# A helical minibinder against a Thermodesulfobacterium DUF4268 protein

One phenylalanine stands out on this target, a DUF4268 domain-containing protein from Thermodesulfobacterium. It sits on a helical face rich in aromatic residues, where the first and third helices of an 83-residue minibinder both reach it. All structures and outcomes here are computational predictions, and no experiment has measured the effects on binding.

Target sequence: MRVDVSDLFLQKLVVGFFWKLSDSFSPIAEWFEVNKDYVVREIKDKEDLIFLIKNRLLKVLVIGVNSLEEAYEIKQFLDFKISVELRRELEVIYVSPQVQTLDPKTTFLWSANLVLNPQHLSEFSTIYTKGLSYWEDLYKHFKKTQKYFFEKSLEGGV

Starting binder: GYDKYAEESWKQATEVSKKVSEILIETVENNPKDSMDEIKKKVEEEGAKVIKTLEGVDEEFLLKVIKDMLAENEPAIELFQAR

Predicted complex (target, then binder):
């Protein structure tokens, strides 16, 4: 068990790195550590990963892999082992030399929140902020439709 | 670099999201007795027509956007239809 017991007592959220790249993940880790509610942990095997997710300790999973095939294997593992409810609570970031940074196609096809090439790791704060803005712009119209249907359901039922 | 490509690609997806959100409301209101599967099929078909009016787009990607957004709206549509 690689989860520190003190993390559980302090109710901190984990930013976990499942990292196989030779590049340092410190640019990402440092950005998240600005928020005192987070602790950064390296996740060395899939058992620790599942433990963190099922106990709702893992907030952000950063996956660093050399190939798209490795990324797909991890995606399939998560899809198989993690319920849809738990998966929705997890932010997933893929880092790979085989992705184009902020590419929406890869992001959607891999059910990710963000994808980036390690050549852009030093720009992570800008990339992460842009990604959030793109997601907000994309979903604002469908958030309006959700509100529309919800409000209309109250008119008919209550 | 990556900045220009990403901006253009996400903007196209946002434009589709806007048009399909309007199609979704119209489809649900005009077909109050349709099943969820029937609603999804109609919206995906109309969304595909919107996608085909766009130049230089990745149709597979944009159809995936529509499908994911329909899934996000499913609970709210079900509440609306149950009234």
């Amino acid at each position: 068990m690689r989860v520190d017991v003190s993390d559980l007592f302090l109710q901190k959220l984990v930013v976990g790195f499942f990292w196989k790249l030779s590049d340092s993940f410190s640019p990402i880790a440092e950005w998240f550590e600005v928020n005192k509610d987070y602790v950064v942990r390296e996740i060395k095997d899939k058992e620790d990963l599942i433990f963190l997710i099922k106990n709702r300790l893992l907030k952000v999973l950063v996956i660093g892999v050399n190939s798209l095939e490795e990324a797909y294997e991890i995606k399939q593992f998560l899809d198989f082992k993690i319920s849809v409810e738990l998966r929705r609570e997890l932010e997933v970031i893929y880092v790979s030399p085989q992705v184009q940074t902020l590419d929406p196609k890869t992001t959607f096809l891999w059910s990710a929140n963000l994808v980036l090439n390690p050549q852009h790791l030093s720009e992570f704060s800008t990339i992460y902020t842009k990604g959030l803005s793109y997601w907000e712009d994309l979903y604002k119209h469908f958030k309006k439709t959700q509100k529309y249907f919800f409000e209309k359901s109250l008119e008919g039922g209550v | 670099g990556y900045d220009k490509y990403a901006e253009e690609s996400w903007k196209q997806a946002t434009e589709v999201s806007k048009k399909v959100s309007e199609i979704l409301i119209e489809t649900v209101e005009n077909n109050p007795k349709d099943s969820m599967d029937e609603i999804k099929k109609k919206v995906e078909e109309e969304g595909a027509k919107v996608i085909k009016t766009l130049e230089g787009v990745d149709e597979e990607f944009l159809l995936k956007v529509i499908k994911d957004m329909l899934a996000e709206n499913e609970p709210a549509i079900e509440l609306f239809q149950a009234r």

That phenylalanine is target F142. Residues numbered above 83 belong to the target, and all others named here belong to the binder. Each step mutates the best design so far and is compared with it.

## Step 1: E7D + S9V + K64L

This combination ranks better and is carried forward. In helix 1, E7 only grazes Y134, whereas the shorter D7 hydrogen-bonds to it and forms a salt bridge with K130. V9 keeps the contact with P104. In helix 3, L64 extends from F108 to L109, a nonpolar patch that plausibly suits leucine. D68 also gains a hydrogen bond to Y139. No mutation can be credited alone.

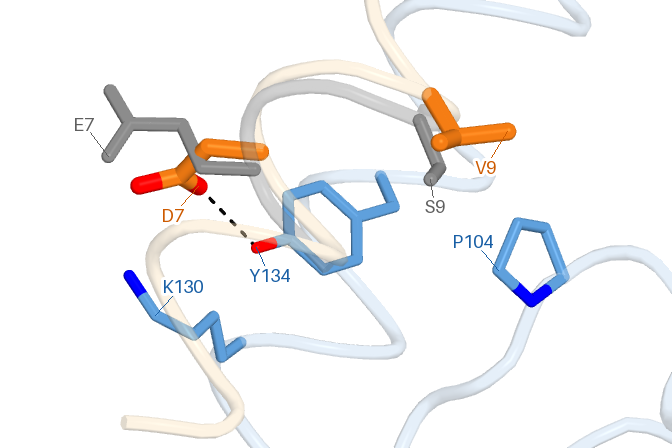
E7D and S9V near target P104, K130 and Y134, with old side chains gray, new ones orange and target residues blue. Throughout, dashed lines are the polar contacts of just the one model drawn; the text follows the consensus of the predictions, so the two can differ.

## Step 2: Y5F + W10Y + N73T

The result is a predicted loss. Without its hydroxyl, F5 cannot hydrogen-bond to D103. Y10 gives up tryptophan's bond to the L102 backbone and its contacts with F108 and W135, while T73 loses the bond to the Q146 backbone. Each mutation removes a polar anchor, so any could contribute.

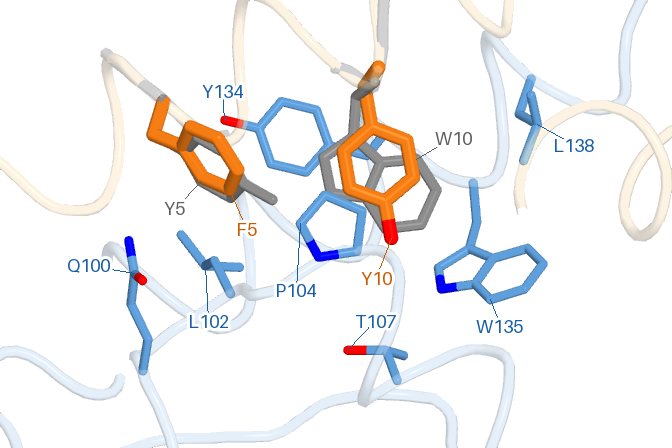
W10Y and Y5F with target Q100, L102, P104, Y134, W135 and L138.

## Step 3: A13Q + F61L

The pair ranks worse. Q13 makes only marginal contacts, as alanine does. In helix 3, L61 still meets P104, K105 and F108, but nearby L64 loses L109. The smaller side chain may fill this patch less well, though the contacts explain little.

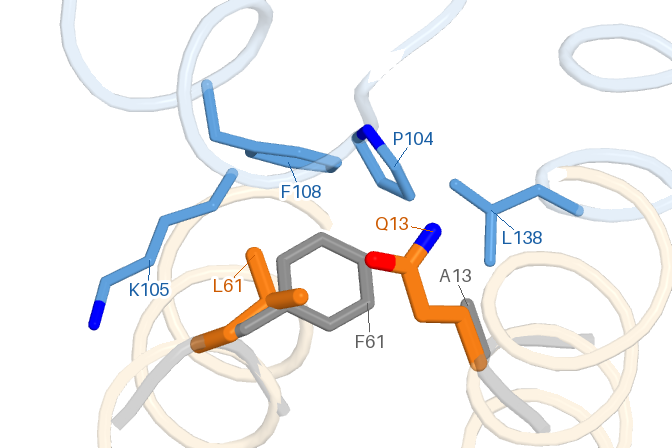
F61L and A13Q beside target P104, K105, F108 and L138.

## Step 4: Y2F + D58G

These mutations are expected to hurt. F2 retains tyrosine's packing but cannot hydrogen-bond to E123. Glycine at loop position 58 removes a salt bridge to K105, and E60 loses its own. A new backbone bond from V57 to K105 apparently does not compensate.

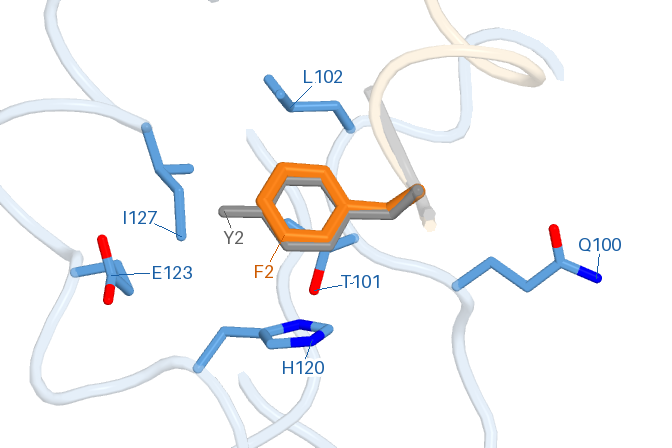
Y2F among target T101, L102, H120, E123 and I127.

## Step 5: D58Q + D68N + A76D

This variant ranks worse. Neutral Q58 cannot keep the K105 salt bridge, and N68 loses the Y139 hydrogen bond and most contact with F108. D76 loosens the contact with Q146 and puts a charge near F149 and F150, probably a poor setting for it. E72 gains a salt bridge to target R88.

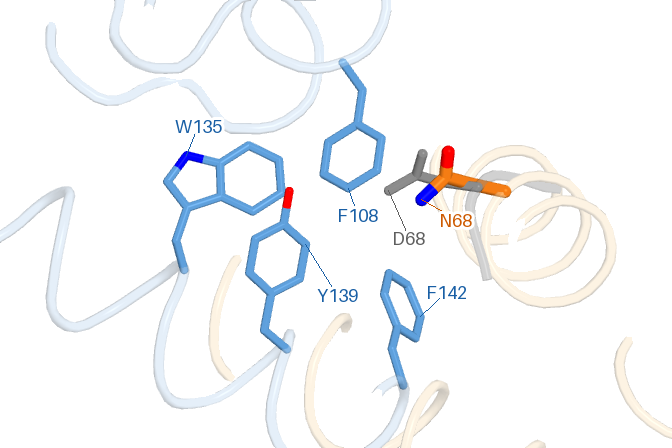
D68N near target F108, W135, Y139 and F142.

## Step 6: I25T + I77Q + R83L

The ranking is essentially unchanged, and the mutations are not kept. The binder settles into a different position: T25 moves from Y148 to F149, Q77 leaves F149 for target R88, and terminal L83 trades K152, S153 and G156 for F149. New and lost contacts may roughly cancel.

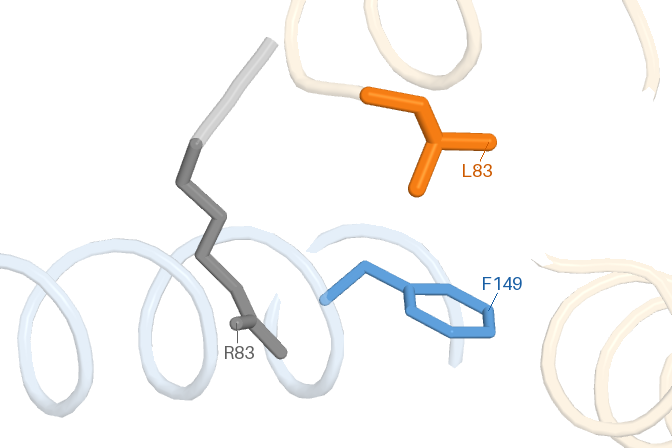
R83L beside target F149, with the old binder overlaid on the new pose.

## Step 7: S17A + S21T

A predicted gain makes this the best design so far. A17 keeps serine's contact with F142. S21 only brushes H141 and T145, but T21, with its extra methyl, rests against T145. N73 also gains a hydrogen bond to T145 and packing with Q146. Alanine's helix preference and threonine's bulk may both contribute.

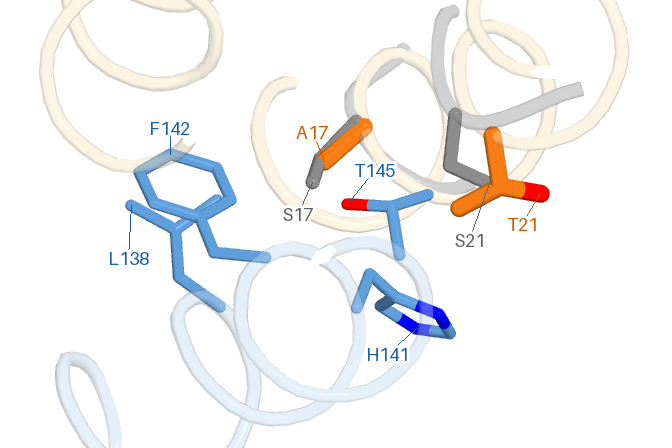
S17A and S21T facing target L138, H141, F142 and T145.

## Step 8: D7E + V57P + D68E

The set is expected to hurt. Both acids keep their charge but grow by one carbon: E7 loses the K130 salt bridge and the hydrogen bonds to Y134, and E68 loses the bond to Y139. Side-chain length seems to matter for these polar contacts. Loop residue 57 has no lasting contact before or after.

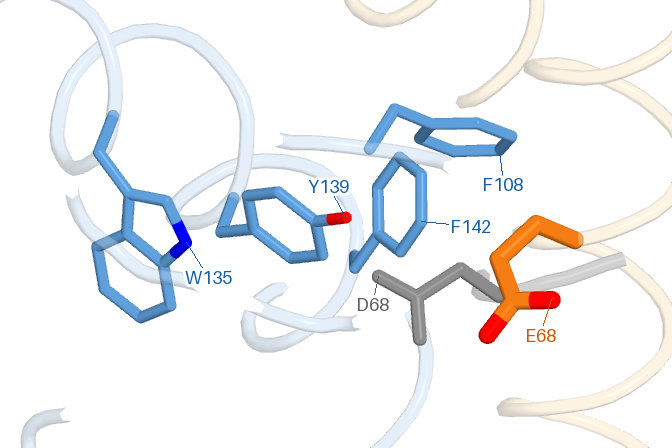
D68E with target F108, W135, Y139 and F142.

## Step 9: V9M + T21S + D68E

This design ranks about level and is set aside. M9 meets P104 as valine does, while S21 loosens the contact with T145. E68 again loses the Y139 hydrogen bond, but here E72 supplies one, which may offset the loss. Neither T21 nor D68 appears indispensable.

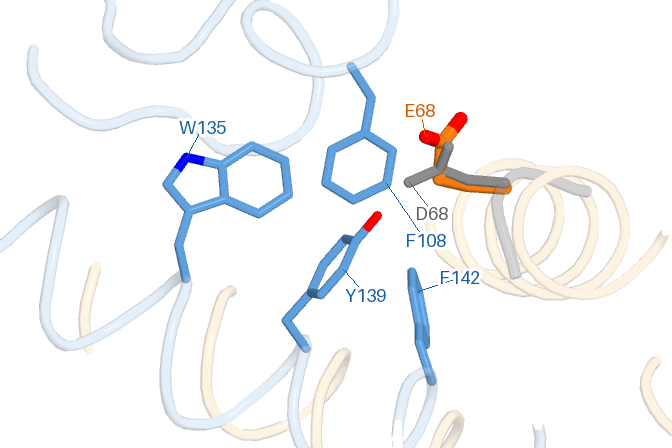
D68E among target F108, W135, Y139 and F142.

## Step 10: T21R + I25L

The prediction is a loss. Midway along helix 1, R21 reaches K144 and hydrogen-bonds to T145, while L25 exchanges T145 for F149 and keeps Y148. The bonds from D68 to Y139 and from N73 to T145 disappear. A long cation beside a target lysine may be unfavorable.

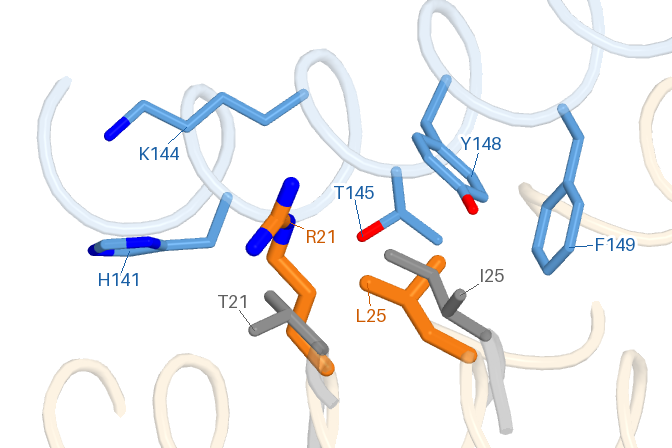
I25L and T21R near target H141, K144, T145, Y148 and F149.

## Step 11: F61E + L64M

Together these rank worse. E61 loses P104 and K105 and brings a charge against nonpolar F108 and L109. M64 no longer holds L109. The neighboring polar links, E60 to K105 and D68 to Y139, also break, suggesting that this hydrophobic pair helps seat helix 3.

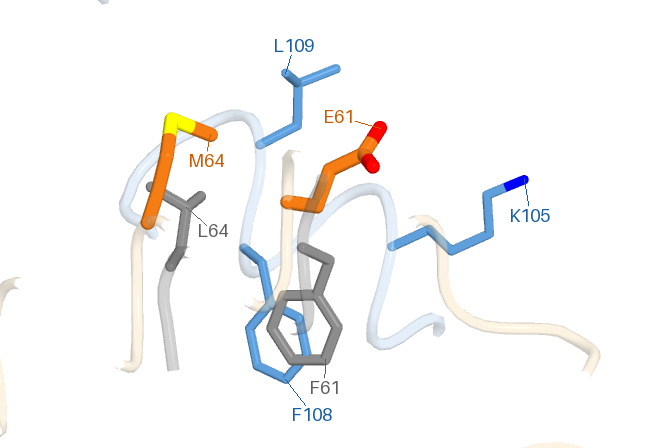
F61E and L64M near target K105, F108 and L109, with the old binder overlaid on the new pose.

## Step 12: D7E + K67E + N73T

A predicted loss follows. E7 again gives up its polar links to K130 and Y134. T73 lies against T145, Q146 and F149 but lacks asparagine's hydrogen bonds to T145 and the backbone of F142 and Q146. Residue 67 stays out of the interface, so the other two are the likelier causes.

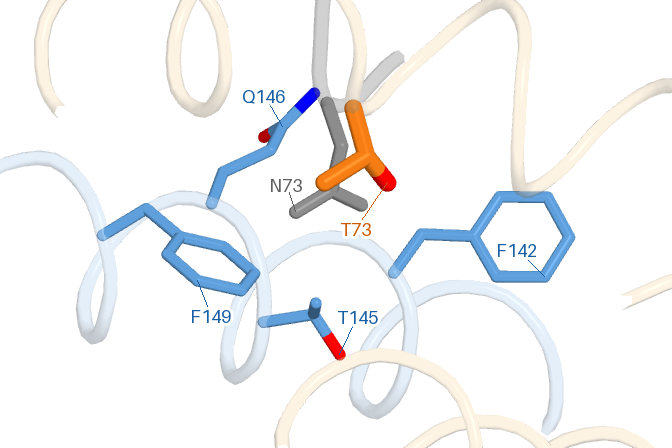
N73T beside target F142, T145, Q146 and F149.

## Step 13: L24F + V28L + R83P

The variant ranks worse. Despite its size, F24 loses F149 and retains only T145. L28 keeps F149, and P83 lets go of S153. T21 and N73 each lose an interaction with T145, so the added bulk on helix 1 may disturb the neighboring fit.

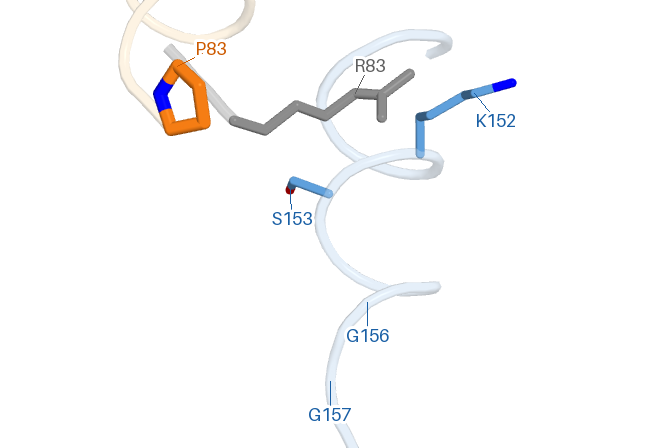
R83P near target K152, S153, G156 and G157.

## Step 14: K18A + D58A

This pair ranks far worse. A18 still touches H141, while A58 loses both its packing and its salt bridge with K105. The missing charge pair is the clearest suspect, as in steps 4 and 5, but the contacts do not explain the size of the drop.

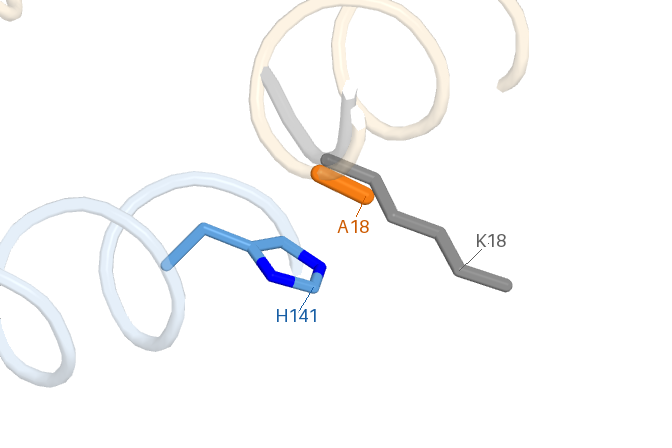
K18A beside target H141.

## Step 15: A6V + N73L + L79H

These changes are expected to hurt. L73 fits against F142, T145 and Q146 but cannot reproduce asparagine's hydrogen bonds, and H79 loses F150. V6 adds contact with Q100, yet Y2 loses T101, H120 and E123, possibly displaced by the larger neighbor.

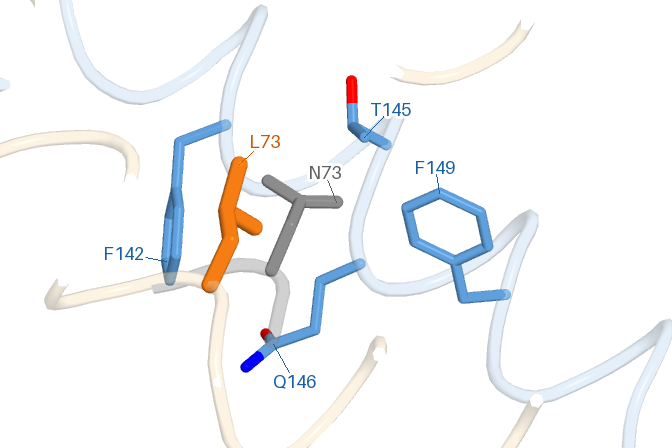
N73L with target F142, T145, Q146 and F149.

## Step 16: A13Q + A17S + I25T

The outcome is a large predicted loss. Q13 reaches P104, S17 loosens the contact with F142, and T25 keeps Y148 but loses T145. W10, L24 and E60 lose contacts too. I25T is tolerated in step 6 and S17 occurs in earlier designs, so the combined polarity along helix 1 may be the problem.

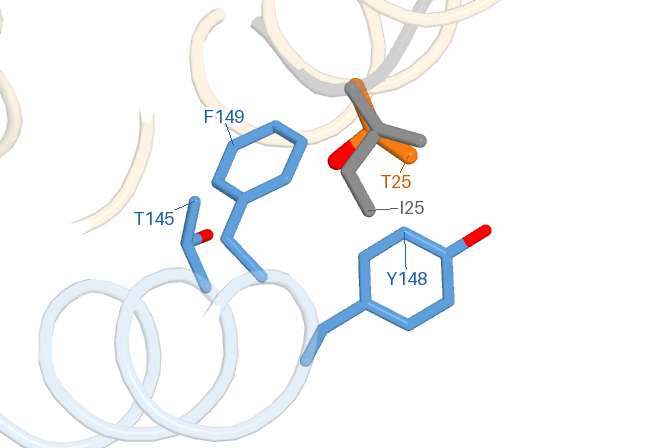
I25T facing target T145, Y148 and F149.

## Step 17: A6Y + F61I + R83L

This set ranks much worse. Y6 hydrogen-bonds to Q100 but leaves Y134, and Y2 loses the same partners as with V6, again suggesting crowding. I61 loses P104. L83 keeps S153 and adds G156, and it is a less likely cause given step 6.

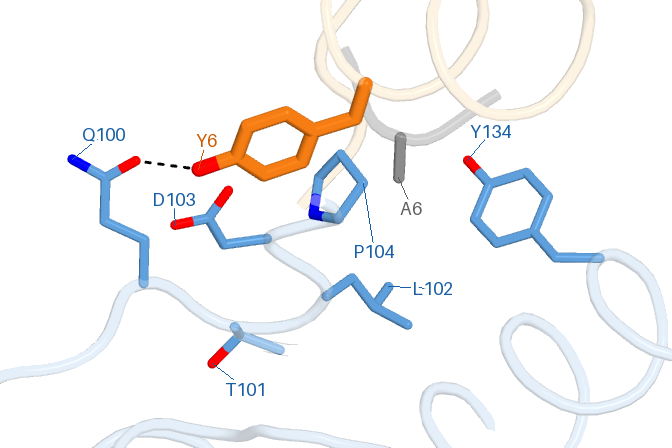
A6Y among target Q100, L102, D103, P104 and Y134.

## The final design and what the target wants

The best design overall comes from step 7 and carries E7D + S9V + S17A + S21T + K64L. It ranks better than the start, and its interface is predicted with confidence.

Final binder: GYDKYADEVWKQATEVAKKVTEILIETVENNPKDSMDEIKKKVEEEGAKVIKTLEGVDEEFLLLVIKDMLAENEPAIELFQAR

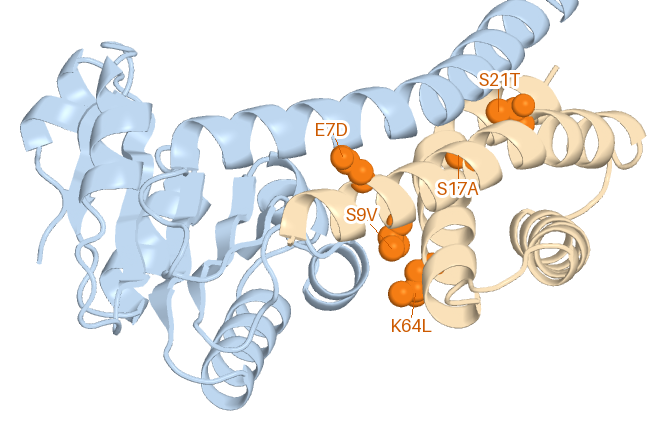
The final complex, with the target pale blue, the binder pale orange and side chains that differ from the start as orange spheres.

The predictions favor hydrophobic packing held in place by well-fitted polar groups, though every step combines mutations and single-position preferences remain inferences. Around target P104, F108 and L109, they favor W10, F61 and L64. Along F142, T145, Y148 and F149, they favor compact side chains at binder positions 17 and 21, followed by aliphatic L24, I25 and V28.

The preferred polar anchors are D7 for K130 and Y134, D58 for K105, and N73 for T145 and the nearby backbone. Tyrosines at 2 and 5 add hydrogen bonds to E123 and D103. Positions 9, 68 and 83 accept some substitutions with little predicted change.

The models argue against enlarging A6 or A13, lengthening D7, neutralizing D58, putting arginine at 21, or replacing F61 or N73 with the alternatives tried. Extra packing does not appear to make up for a lost polar anchor.